# Variants of an antibody Fv against a bacterial Sel1 repeat family protein

Target, a bacterial Sel1 repeat family protein: MLKIKSIEVEEYIKRAERGEAEAQFYLGLFYEKGYGVGKNLELAVDWYRKSAEQGNELAVAALKRID

Starting Fv, numbered sequentially along each chain: VH: QVQLVQSGAEVKKPGASVKVSCKASGYTFTKYKLNWMRQAPGQGLEWMGWINPKNGATTYADKFQGRVTFTLDTSISTAYMELSRLRSDDTAVYYCARVADQIGGSLILFNIWGQGTLVTVSS VL: DVVMTQSPLSLPVTLGQPASISCRSSQSLVYGLDVNLLHWYLQKPGQSPQLLIYLADMGFSGVPDRFSGSGSGTDFTLKISRVEAEDVGVYYCMQSRQLHITFGQGTKLEIK

Predicted complex (target, then binder):
């Protein structure tokens, strides 16, 4: 069952699209866990990568764990 | 390599002050908050507060308010913790640690720690 | 301040056996969308603390899979599926949900 995006998730999407590394990390987490969105590991990895490319060490750790 | 290197061990008498340094390397000093913790012998970790190197803002734990001062020298990427009116129960290892998230983020946790500085307060 | 209570405070374990450490907070550590601002550190003998688990259940880089975290709200658990000699040290939970950071008292893990 697809989850409806929350207002909180939409705010994180906007911040992540503007390039905020913290928001990209959290958006990855939301898709990995299904928080406020339907679970989607492909999107989770994509957002984690963007965050990790900016030096977010928690996103780097998340990518290593998913492998 | 990201690291925090602290000044060496100190022996002080009650009533004195101590100033511990924490030199950062391998990252942009002004982009991450620095925190200070301490650990008395055989005891747990105790948070003392933080400093924002971008603007110099500080937050001190209530227990240390009025006795501790955090300062910076950004030209050498170094933070300082000064504790005054020392007592014997201030004997501890003092740590600096960097917050993992950049300033502006809300997530506070410590992935990079200094090696610790033993401060001994005895008569 | 949020009070963090660990149990047990002393944990002798036979090599190769599982270990479990409890951490309870005096206030909920939930931060929107089911995220819990609870973290676990290990301080090995003579070393600085090192991050093990962040956000209750996320293993940090280089942390072996035998370490796992769980829980939500006020009750959290760290588990080691098979204790190894290198796991000796003091384990601390830490909350960062509230402005003033607080740690649990620590759990000393020893090989018996």
């Amino acid at each position: 069952m697809l989850k409806i995006k929350s207002i909180e998730v939409e705010e994180y999407i906007k911040r992540a699209e503007r390039g905020e590394a913290e928001a990209q990390f959290y958006l990855g987490l939301f898709y990995e866990k299904g928080y406020g969105v339907g679970k989607n590991l492909e999107l989770a990895v994509d957002w984690y990568r963007k965050s990790a490319e900016q030096g977010n060490e928690l996103a780097v750790a998340a990518l290593k764990r998913i492998d | 390599q990201v690291q925090l290197v602290q000044s060496g061990a100190e022996v002080k008498k009650p009533g004195a002050s101590v100033k511990v340094s924490c030199k950062a390397s391998g990252y942009t000093f002004t982009k991450y908050k620095l925190n200070w913790m301490r650990q008395a012998p055989g005891q747990g970790l105790e948070w003392m507060g933080w400093i924002n190197p971008k603007n110099g803002a500080t937050t001190y734990a209530d227990k240390f308010q009025g006795r501790v001062t955090f300062t910076l020298d950004t030209s050498i990427s170094t933070a300082y913790m000064e504790l005054s009116r020392l007592r014997s129960d201030d004997t501890a290892v003092y740590y600096c640690a960097r917050v993992a998230d950049q300033i502006g983020g809300s997530l506070i946790l410590f992935n990079i720690w200094g090696q610790g500085t033993l401060v001994t307060v005895s008569s | 301040d949020v009070v963090m209570t660990q149990s047990p405070l002393s944990l002798p374990v036979t090599l190769g056996q599982p270990a479990s450490i409890s951490c309870r907070s005096s206030q909920s550590l939930v931060y929107g969308l089911d995220v819990n601002l609870l973290h676990w550190y290990l301080q090995k003998p003579g070393q600085s603390p090192q991050l093990l688990i962040y956000l209750a259940d996320m293993g940090f880089s280089g942390v072996p899979d035998r370490f796992s975290g769980s829980g939500s709200g006020t009750d959290f658990t760290l588990k080691i599926s098979r204790v190894e000699a290198e796991d000796v040290g003091v384990y601390y939970c830490m909350q960062s949900r509230q402005l003033h950071i607080t740690f649990g008292q620590g759990t000393k893990l020893e090989i018996k």

Nothing here was measured in an experiment; all structures and binding effects were computational predictions.

## Design 1: heavy-chain Ser106 to Thr and Asn111 to Asp

With heavy-chain Ser106 to Thr and Asn111 to Asp, the design was predicted to fall far short of its parent, the starting Fv. Ser106 had hydrogen-bonded to target Glu22 through both backbone and side chain, and Asn111 to target Glu57. The variant could not be placed reliably on the target, so its contacts offered no explanation.

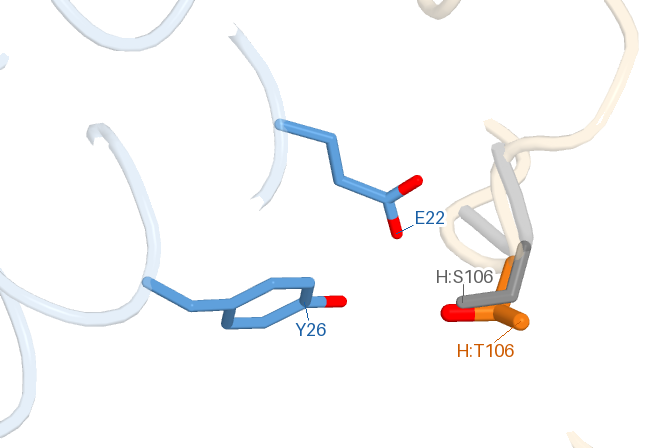
Heavy-chain Ser106 to Thr, overlaid on the parent's pose, with the old side chain gray, the new one orange, and target Glu22 and Tyr26 blue. Throughout, dashed lines are the polar contacts of just the one model drawn; the text goes by what most predictions agree on, which may be fewer bonds.

## Design 2: light-chain Tyr54 to Arg and Phe60 to Tyr

After light-chain Tyr54 to Arg and Phe60 to Tyr, the binder showed a large loss in predicted affinity. Both original rings had rested against target Leu58 and Ala61, with Tyr54 also touching Phe25 and hydrogen-bonding to the Leu58 backbone. No trustworthy pose emerged, but added charge and polarity plausibly suited this hydrophobic patch poorly.

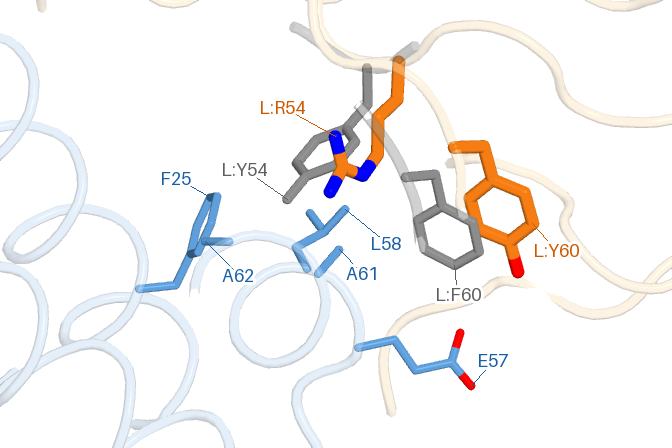
Light-chain Tyr54 to Arg and Phe60 to Tyr, near target Phe25, Leu58 and Ala61.

## Design 3: heavy-chain Asp101 to Gly

The computed effect of heavy-chain Asp101 to Gly was favorable, and this design became the parent. In CDR-H3, Asp101 had held its negative charge close to target Glu22, whereas glycine only grazed target Asn56. Relief of that repulsion probably helped. Hydrogen bonds also appeared from the heavy-chain Leu107 backbone to target Glu22, and from light-chain Tyr54 to the target Ala62 backbone.

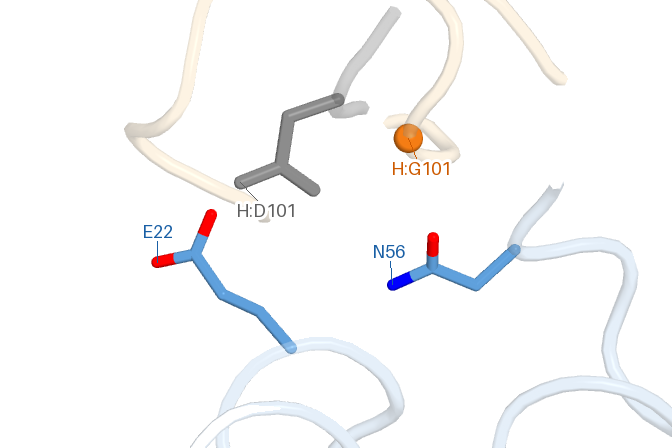
Heavy-chain Asp101 to Gly, beside target Glu22 and Asn56.

## Design 4: heavy-chain Ala100 to Phe and light-chain Met58 to Glu

Heavy-chain Ala100 to Phe with light-chain Met58 to Glu severely compromised predicted affinity. Phe100 lay against target Glu57 and Leu58 but lacked alanine's backbone hydrogen bond to Glu57. Glu58 traded methionine's contact with target Leu29 for salt bridges to Lys33 and Arg65. Elsewhere, heavy-chain Asn111 lost its bond to target Glu57, and light-chain Tyr54 left target Phe25. The new contacts apparently could not offset the lost packing and hydrogen bonds.

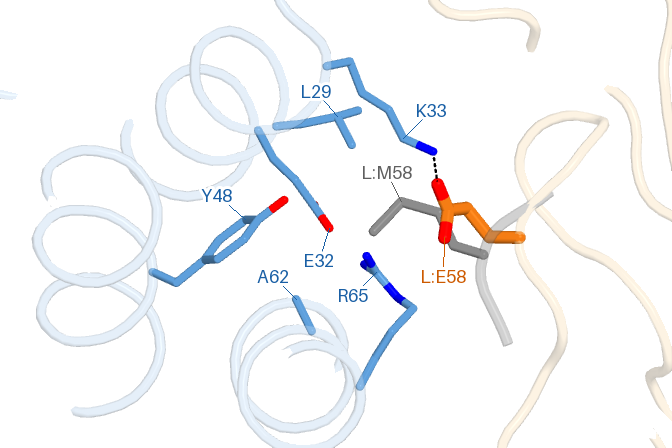
Light-chain Met58 to Glu, among target Leu29, Lys33 and Arg65.

## Design 5: heavy-chain Leu109 to Val

Heavy-chain Leu109 to Val was predicted to outperform the parent and was carried forward. Both side chains touched target Leu58, so the contacts did not explain the gain. The shorter, beta-branched valine may simply have fitted CDR-H3 more comfortably.

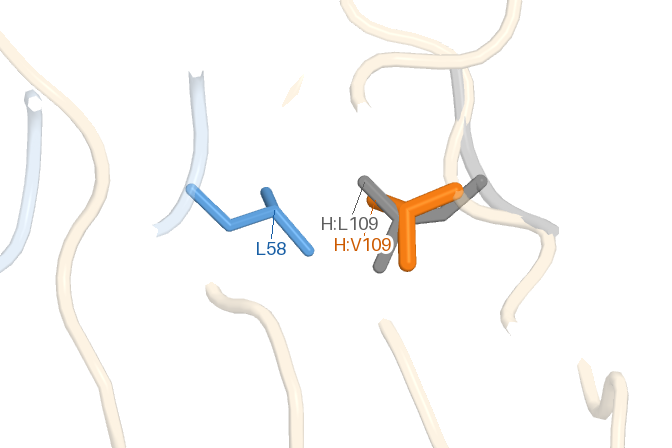
Heavy-chain Leu109 to Val, next to target Leu58.

## Design 6: heavy-chain Leu107 to Ile and Val109 to Gly

After heavy-chain Leu107 to Ile and Val109 to Gly, modelled affinity dropped far below the parent's. Both original residues had covered target Leu58, and Leu107 had also touched Phe25 and made a backbone hydrogen bond to Glu22. Neither replacement kept a stable hold on the target. Heavy-chain Gln102 and Ile103 instead engaged target Tyr26, suggesting that the loop shifted as it lost its hydrophobic anchors.

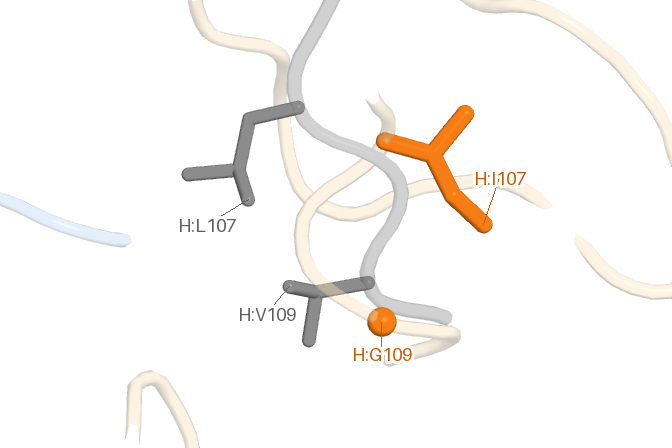
Heavy-chain Leu107 to Ile and Val109 to Gly, with the parent overlaid on the variant's pose and no target residue close enough to draw.

## Design 7: heavy-chain Asn111 to Asp and light-chain Gly32 to Val

Together, heavy-chain Asn111 to Asp and light-chain Gly32 to Val had a favorable predicted effect, and both entered the parent. Val32 reached target Glu8 and Phe30 from CDR-L1, where glycine had made no lasting contact. Asp111 exchanged a hydrogen bond to target Glu57 for a close pairing of like charges, and heavy-chain Arg98 lost its salt bridge to Glu57. The added packing may have outweighed an electrostatic cost, though neither swap was tested alone.

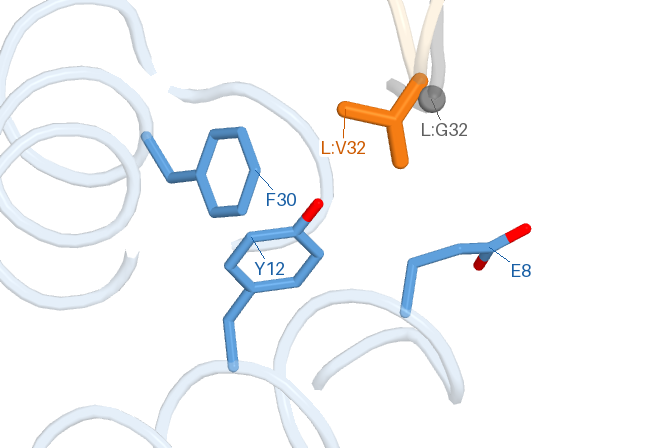
Light-chain Gly32 to Val, near target Glu8, Tyr12 and Phe30.

## Design 8: heavy-chain Asp111 to Asn and light-chain Asp34 to Gly

Heavy-chain Asp111 to Asn with light-chain Asp34 to Gly left predicted affinity about the same, so the parent stayed. Target Glu57 regained its hydrogen bond with Asn111 and its salt bridge with heavy-chain Arg98. Gly34, however, gave up most of aspartate's contact with target Tyr35. The two effects may have cancelled, or both may have been small.

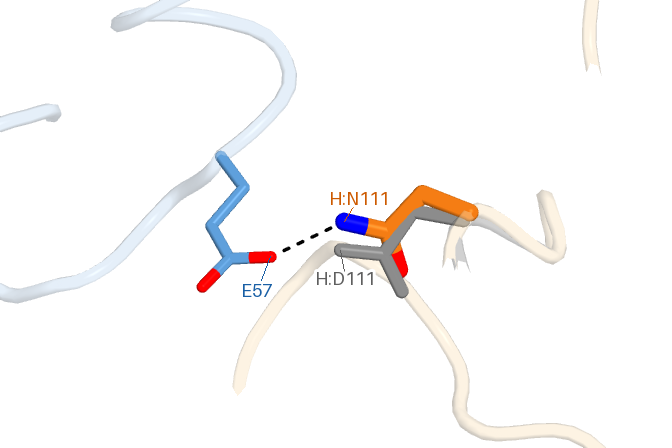
Heavy-chain Asp111 to Asn, beside target Glu57.

## Design 9: light-chain Val35 to Ile

Light-chain Val35 to Ile roughly matched the parent in the predictions and was not kept. Valine had touched target Tyr35, and isoleucine extended that contact to Leu29 and Phe30. The position evidently had room for another carbon, but wider contact brought no clear benefit.

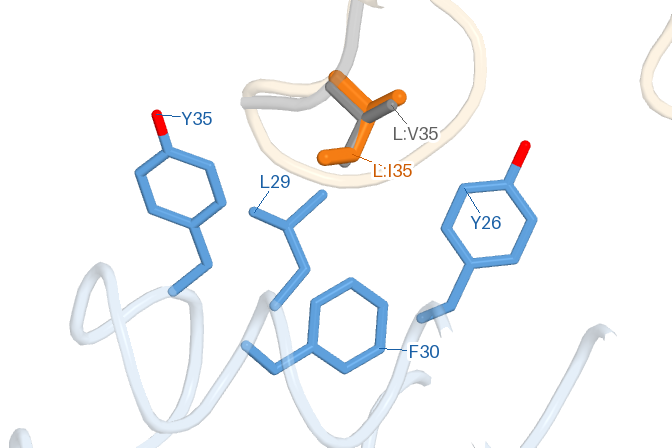
Light-chain Val35 to Ile, among target Tyr26, Leu29, Phe30 and Tyr35.

## Design 10: heavy-chain Val109 to Ile and light-chain Asp57 to Thr

After heavy-chain Val109 to Ile and light-chain Asp57 to Thr, the binder was expected to lose affinity. Ile109 still met target Leu58, but neutral Thr57 could not replace aspartate's salt bridge to target Lys33. Light-chain Tyr54 also lost its bond to the target Ala62 backbone. The missing bridge was a likely cause, although the larger residue at heavy-chain 109 could have contributed.

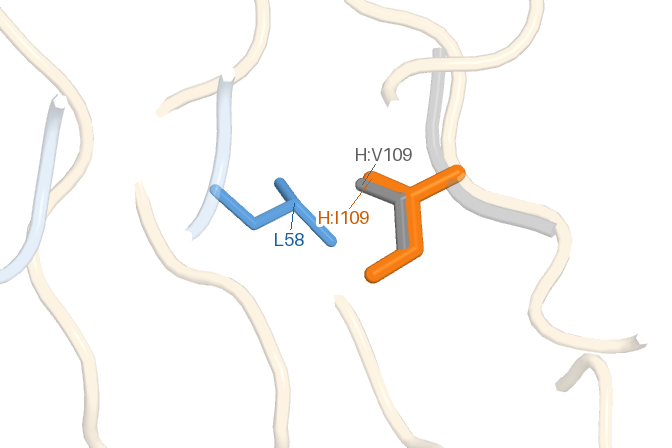
Heavy-chain Val109 to Ile, next to target Leu58.

## Design 11: light-chain Tyr54 to Phe

The modelled effect of light-chain Tyr54 to Phe was neutral, and the parent kept tyrosine. Removing the hydroxyl from this framework residue removed hydrogen bonds to the backbone of target Leu58 and Ala62, while the ring stayed against Phe25, Leu58 and Ala61. The ring therefore seemed to matter more than those bonds.

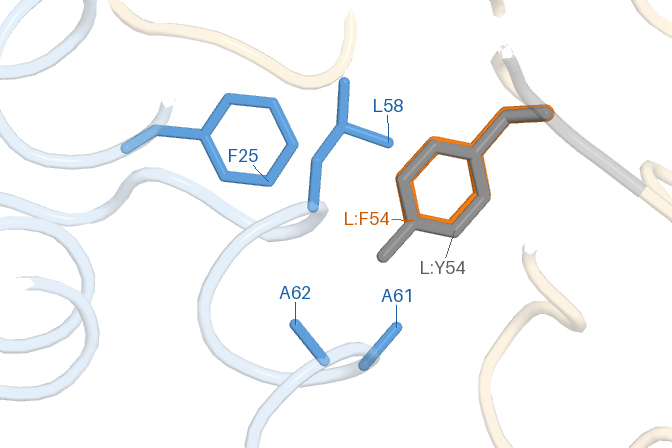
Light-chain Tyr54 to Phe, near target Phe25, Leu58, Ala61 and Ala62.

## Design 12: heavy-chain Gln102 to Met

The heavy-chain Gln102 to Met swap preserved predicted affinity but was not adopted. Glutamine had leaned on target Gln54 and hydrogen-bonded to its backbone. Methionine instead spread across target Ala21, Gln54, Gly55 and Asn56, apparently an even trade of a polar bond for broader packing.

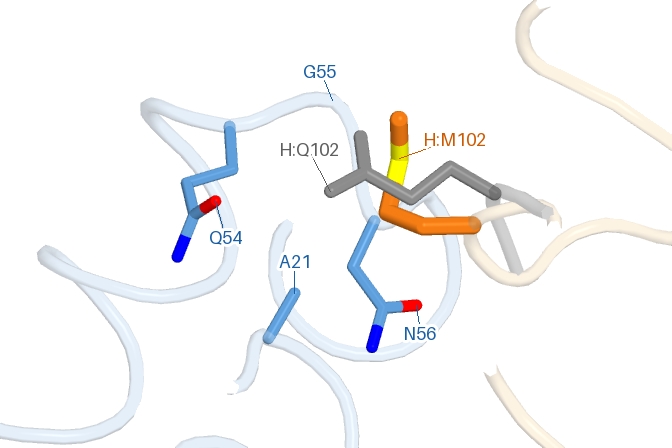
Heavy-chain Gln102 to Met, beside target Ala21, Gln54, Gly55 and Asn56.

## Design 13: heavy-chain Leu107 to Trp and light-chain Asp57 to Ser

The design carrying heavy-chain Leu107 to Trp and light-chain Asp57 to Ser was predicted to underperform the parent. Tryptophan touched target Glu22, Tyr26, Asn56 and Leu58 but lost leucine's backbone hydrogen bond to Glu22, and contacts around target Glu57 rearranged. Ser57 only brushed target Lys33. As in design 10, losing that salt bridge may have hurt, but the second swap prevented a firm attribution.

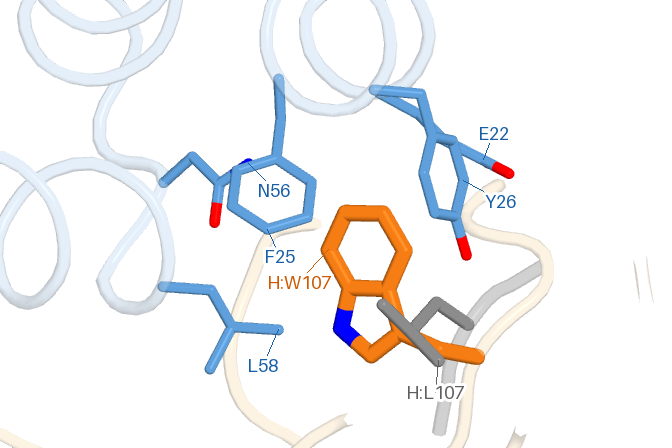
Heavy-chain Leu107 to Trp, among target Glu22, Phe25, Tyr26, Asn56 and Leu58.

## Design 14: heavy-chain Arg98 to Lys

After heavy-chain Arg98 to Lys, computed affinity was on a par with the parent's, and arginine was retained. In this parent Arg98 scarcely reached target Glu57, and lysine did likewise. With the charge conserved and no salt bridge at stake, there was probably little to change.

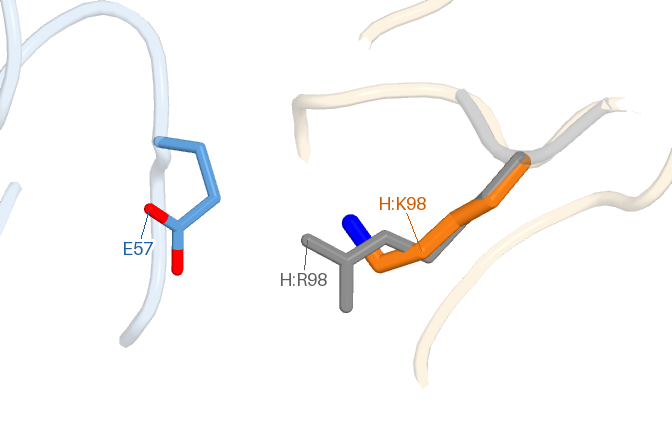
Heavy-chain Arg98 to Lys, near target Glu57.

## Design 15: heavy-chain Gln102 to Ile and Gly105 to Asn

The predicted effect of heavy-chain Gln102 to Ile and Gly105 to Asn was neutral, leaving the parent unchanged. Ile102 gave up the hydrogen bond to the target Gln54 backbone and lay against Ala21, Gln54 and Gly55. Asn105 pressed on target Glu22 and bonded to its backbone, where glycine had hardly made contact. Gains and losses may have balanced.

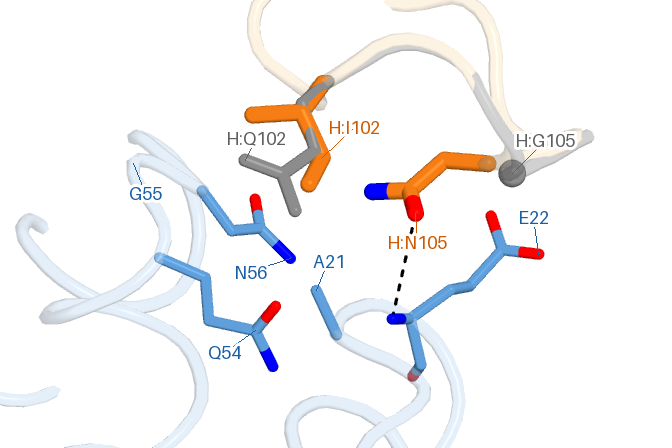
Heavy-chain Gln102 to Ile and Gly105 to Asn, near target Ala21, Glu22, Gln54 and Gly55.

## Design 16: light-chain Val32 to Trp

The light-chain Val32 to Trp swap compromised predicted affinity. Tryptophan kept valine's contact with target Phe30 but exchanged Glu8 for Tyr12, and neighboring light-chain Leu33 came away from target Glu8 and Gly36. The bulky ring probably pushed CDR-L1 out of its close fit.

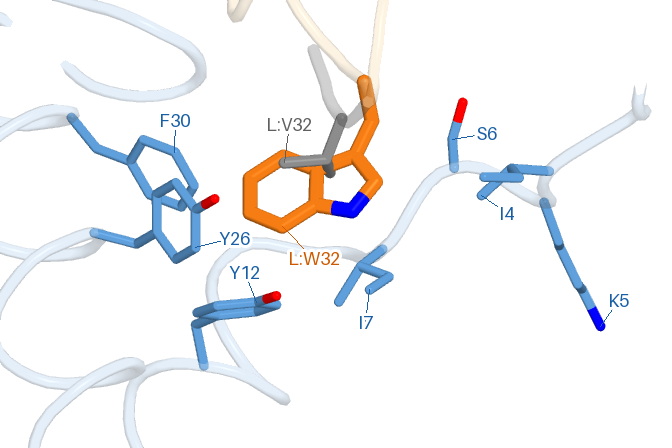
Light-chain Val32 to Trp, near target Ser6, Tyr12, Tyr26 and Phe30.

## The final design

Design 7 was the best overall, with predicted binding far better than that of the starting Fv. It carried heavy-chain Asp101 to Gly, Leu109 to Val and Asn111 to Asp, plus light-chain Gly32 to Val, and its interface was modelled with confidence.

Final Fv: VH: QVQLVQSGAEVKKPGASVKVSCKASGYTFTKYKLNWMRQAPGQGLEWMGWINPKNGATTYADKFQGRVTFTLDTSISTAYMELSRLRSDDTAVYYCARVAGQIGGSLIVFDIWGQGTLVTVSS VL: DVVMTQSPLSLPVTLGQPASISCRSSQSLVYVLDVNLLHWYLQKPGQSPQLLIYLADMGFSGVPDRFSGSGSGTDFTLKISRVEAEDVGVYYCMQSRQLHITFGQGTKLEIK

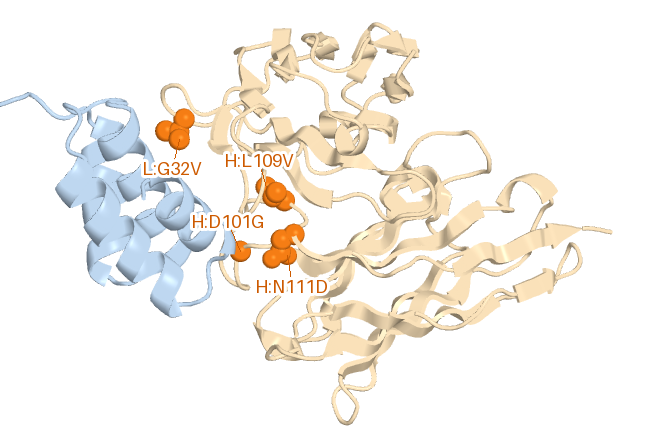
The final complex, with the target pale blue, the binder pale orange and the side chains that differ from the start as orange spheres.

## What this target wants from a binder

The predictions favored hydrophobic cover for the target patch of Phe25, Leu58 and Ala61. Heavy-chain Ala100, Leu107 and Val109 supplied it, together with light-chain Tyr54, Leu55 and Phe60. Valine was preferred to leucine at heavy-chain 109, and either tyrosine or phenylalanine served at light-chain 54. Around target Glu8, Phe30 and Tyr35, the best design used light-chain residues 32 to 35, with compact valine preferred to tryptophan at 32.

Near target Glu22, the predictions favored glycine over aspartate at heavy-chain 101, alongside hydrogen bonds from heavy-chain Ser106 and the Leu107 backbone. They also appeared to favor an acidic light-chain 57 opposite target Lys33. Heavy-chain 102 tolerated polar and nonpolar side chains alike.

The swaps to avoid, on the less certain evidence of paired changes, were those that put charge at light-chain 54 or 58, added bulk at heavy-chain 100 or 107, altered heavy-chain Ser106, or removed the side chain at heavy-chain 109. Extra contacts did not reliably improve predicted binding, especially when they came at the expense of existing ones.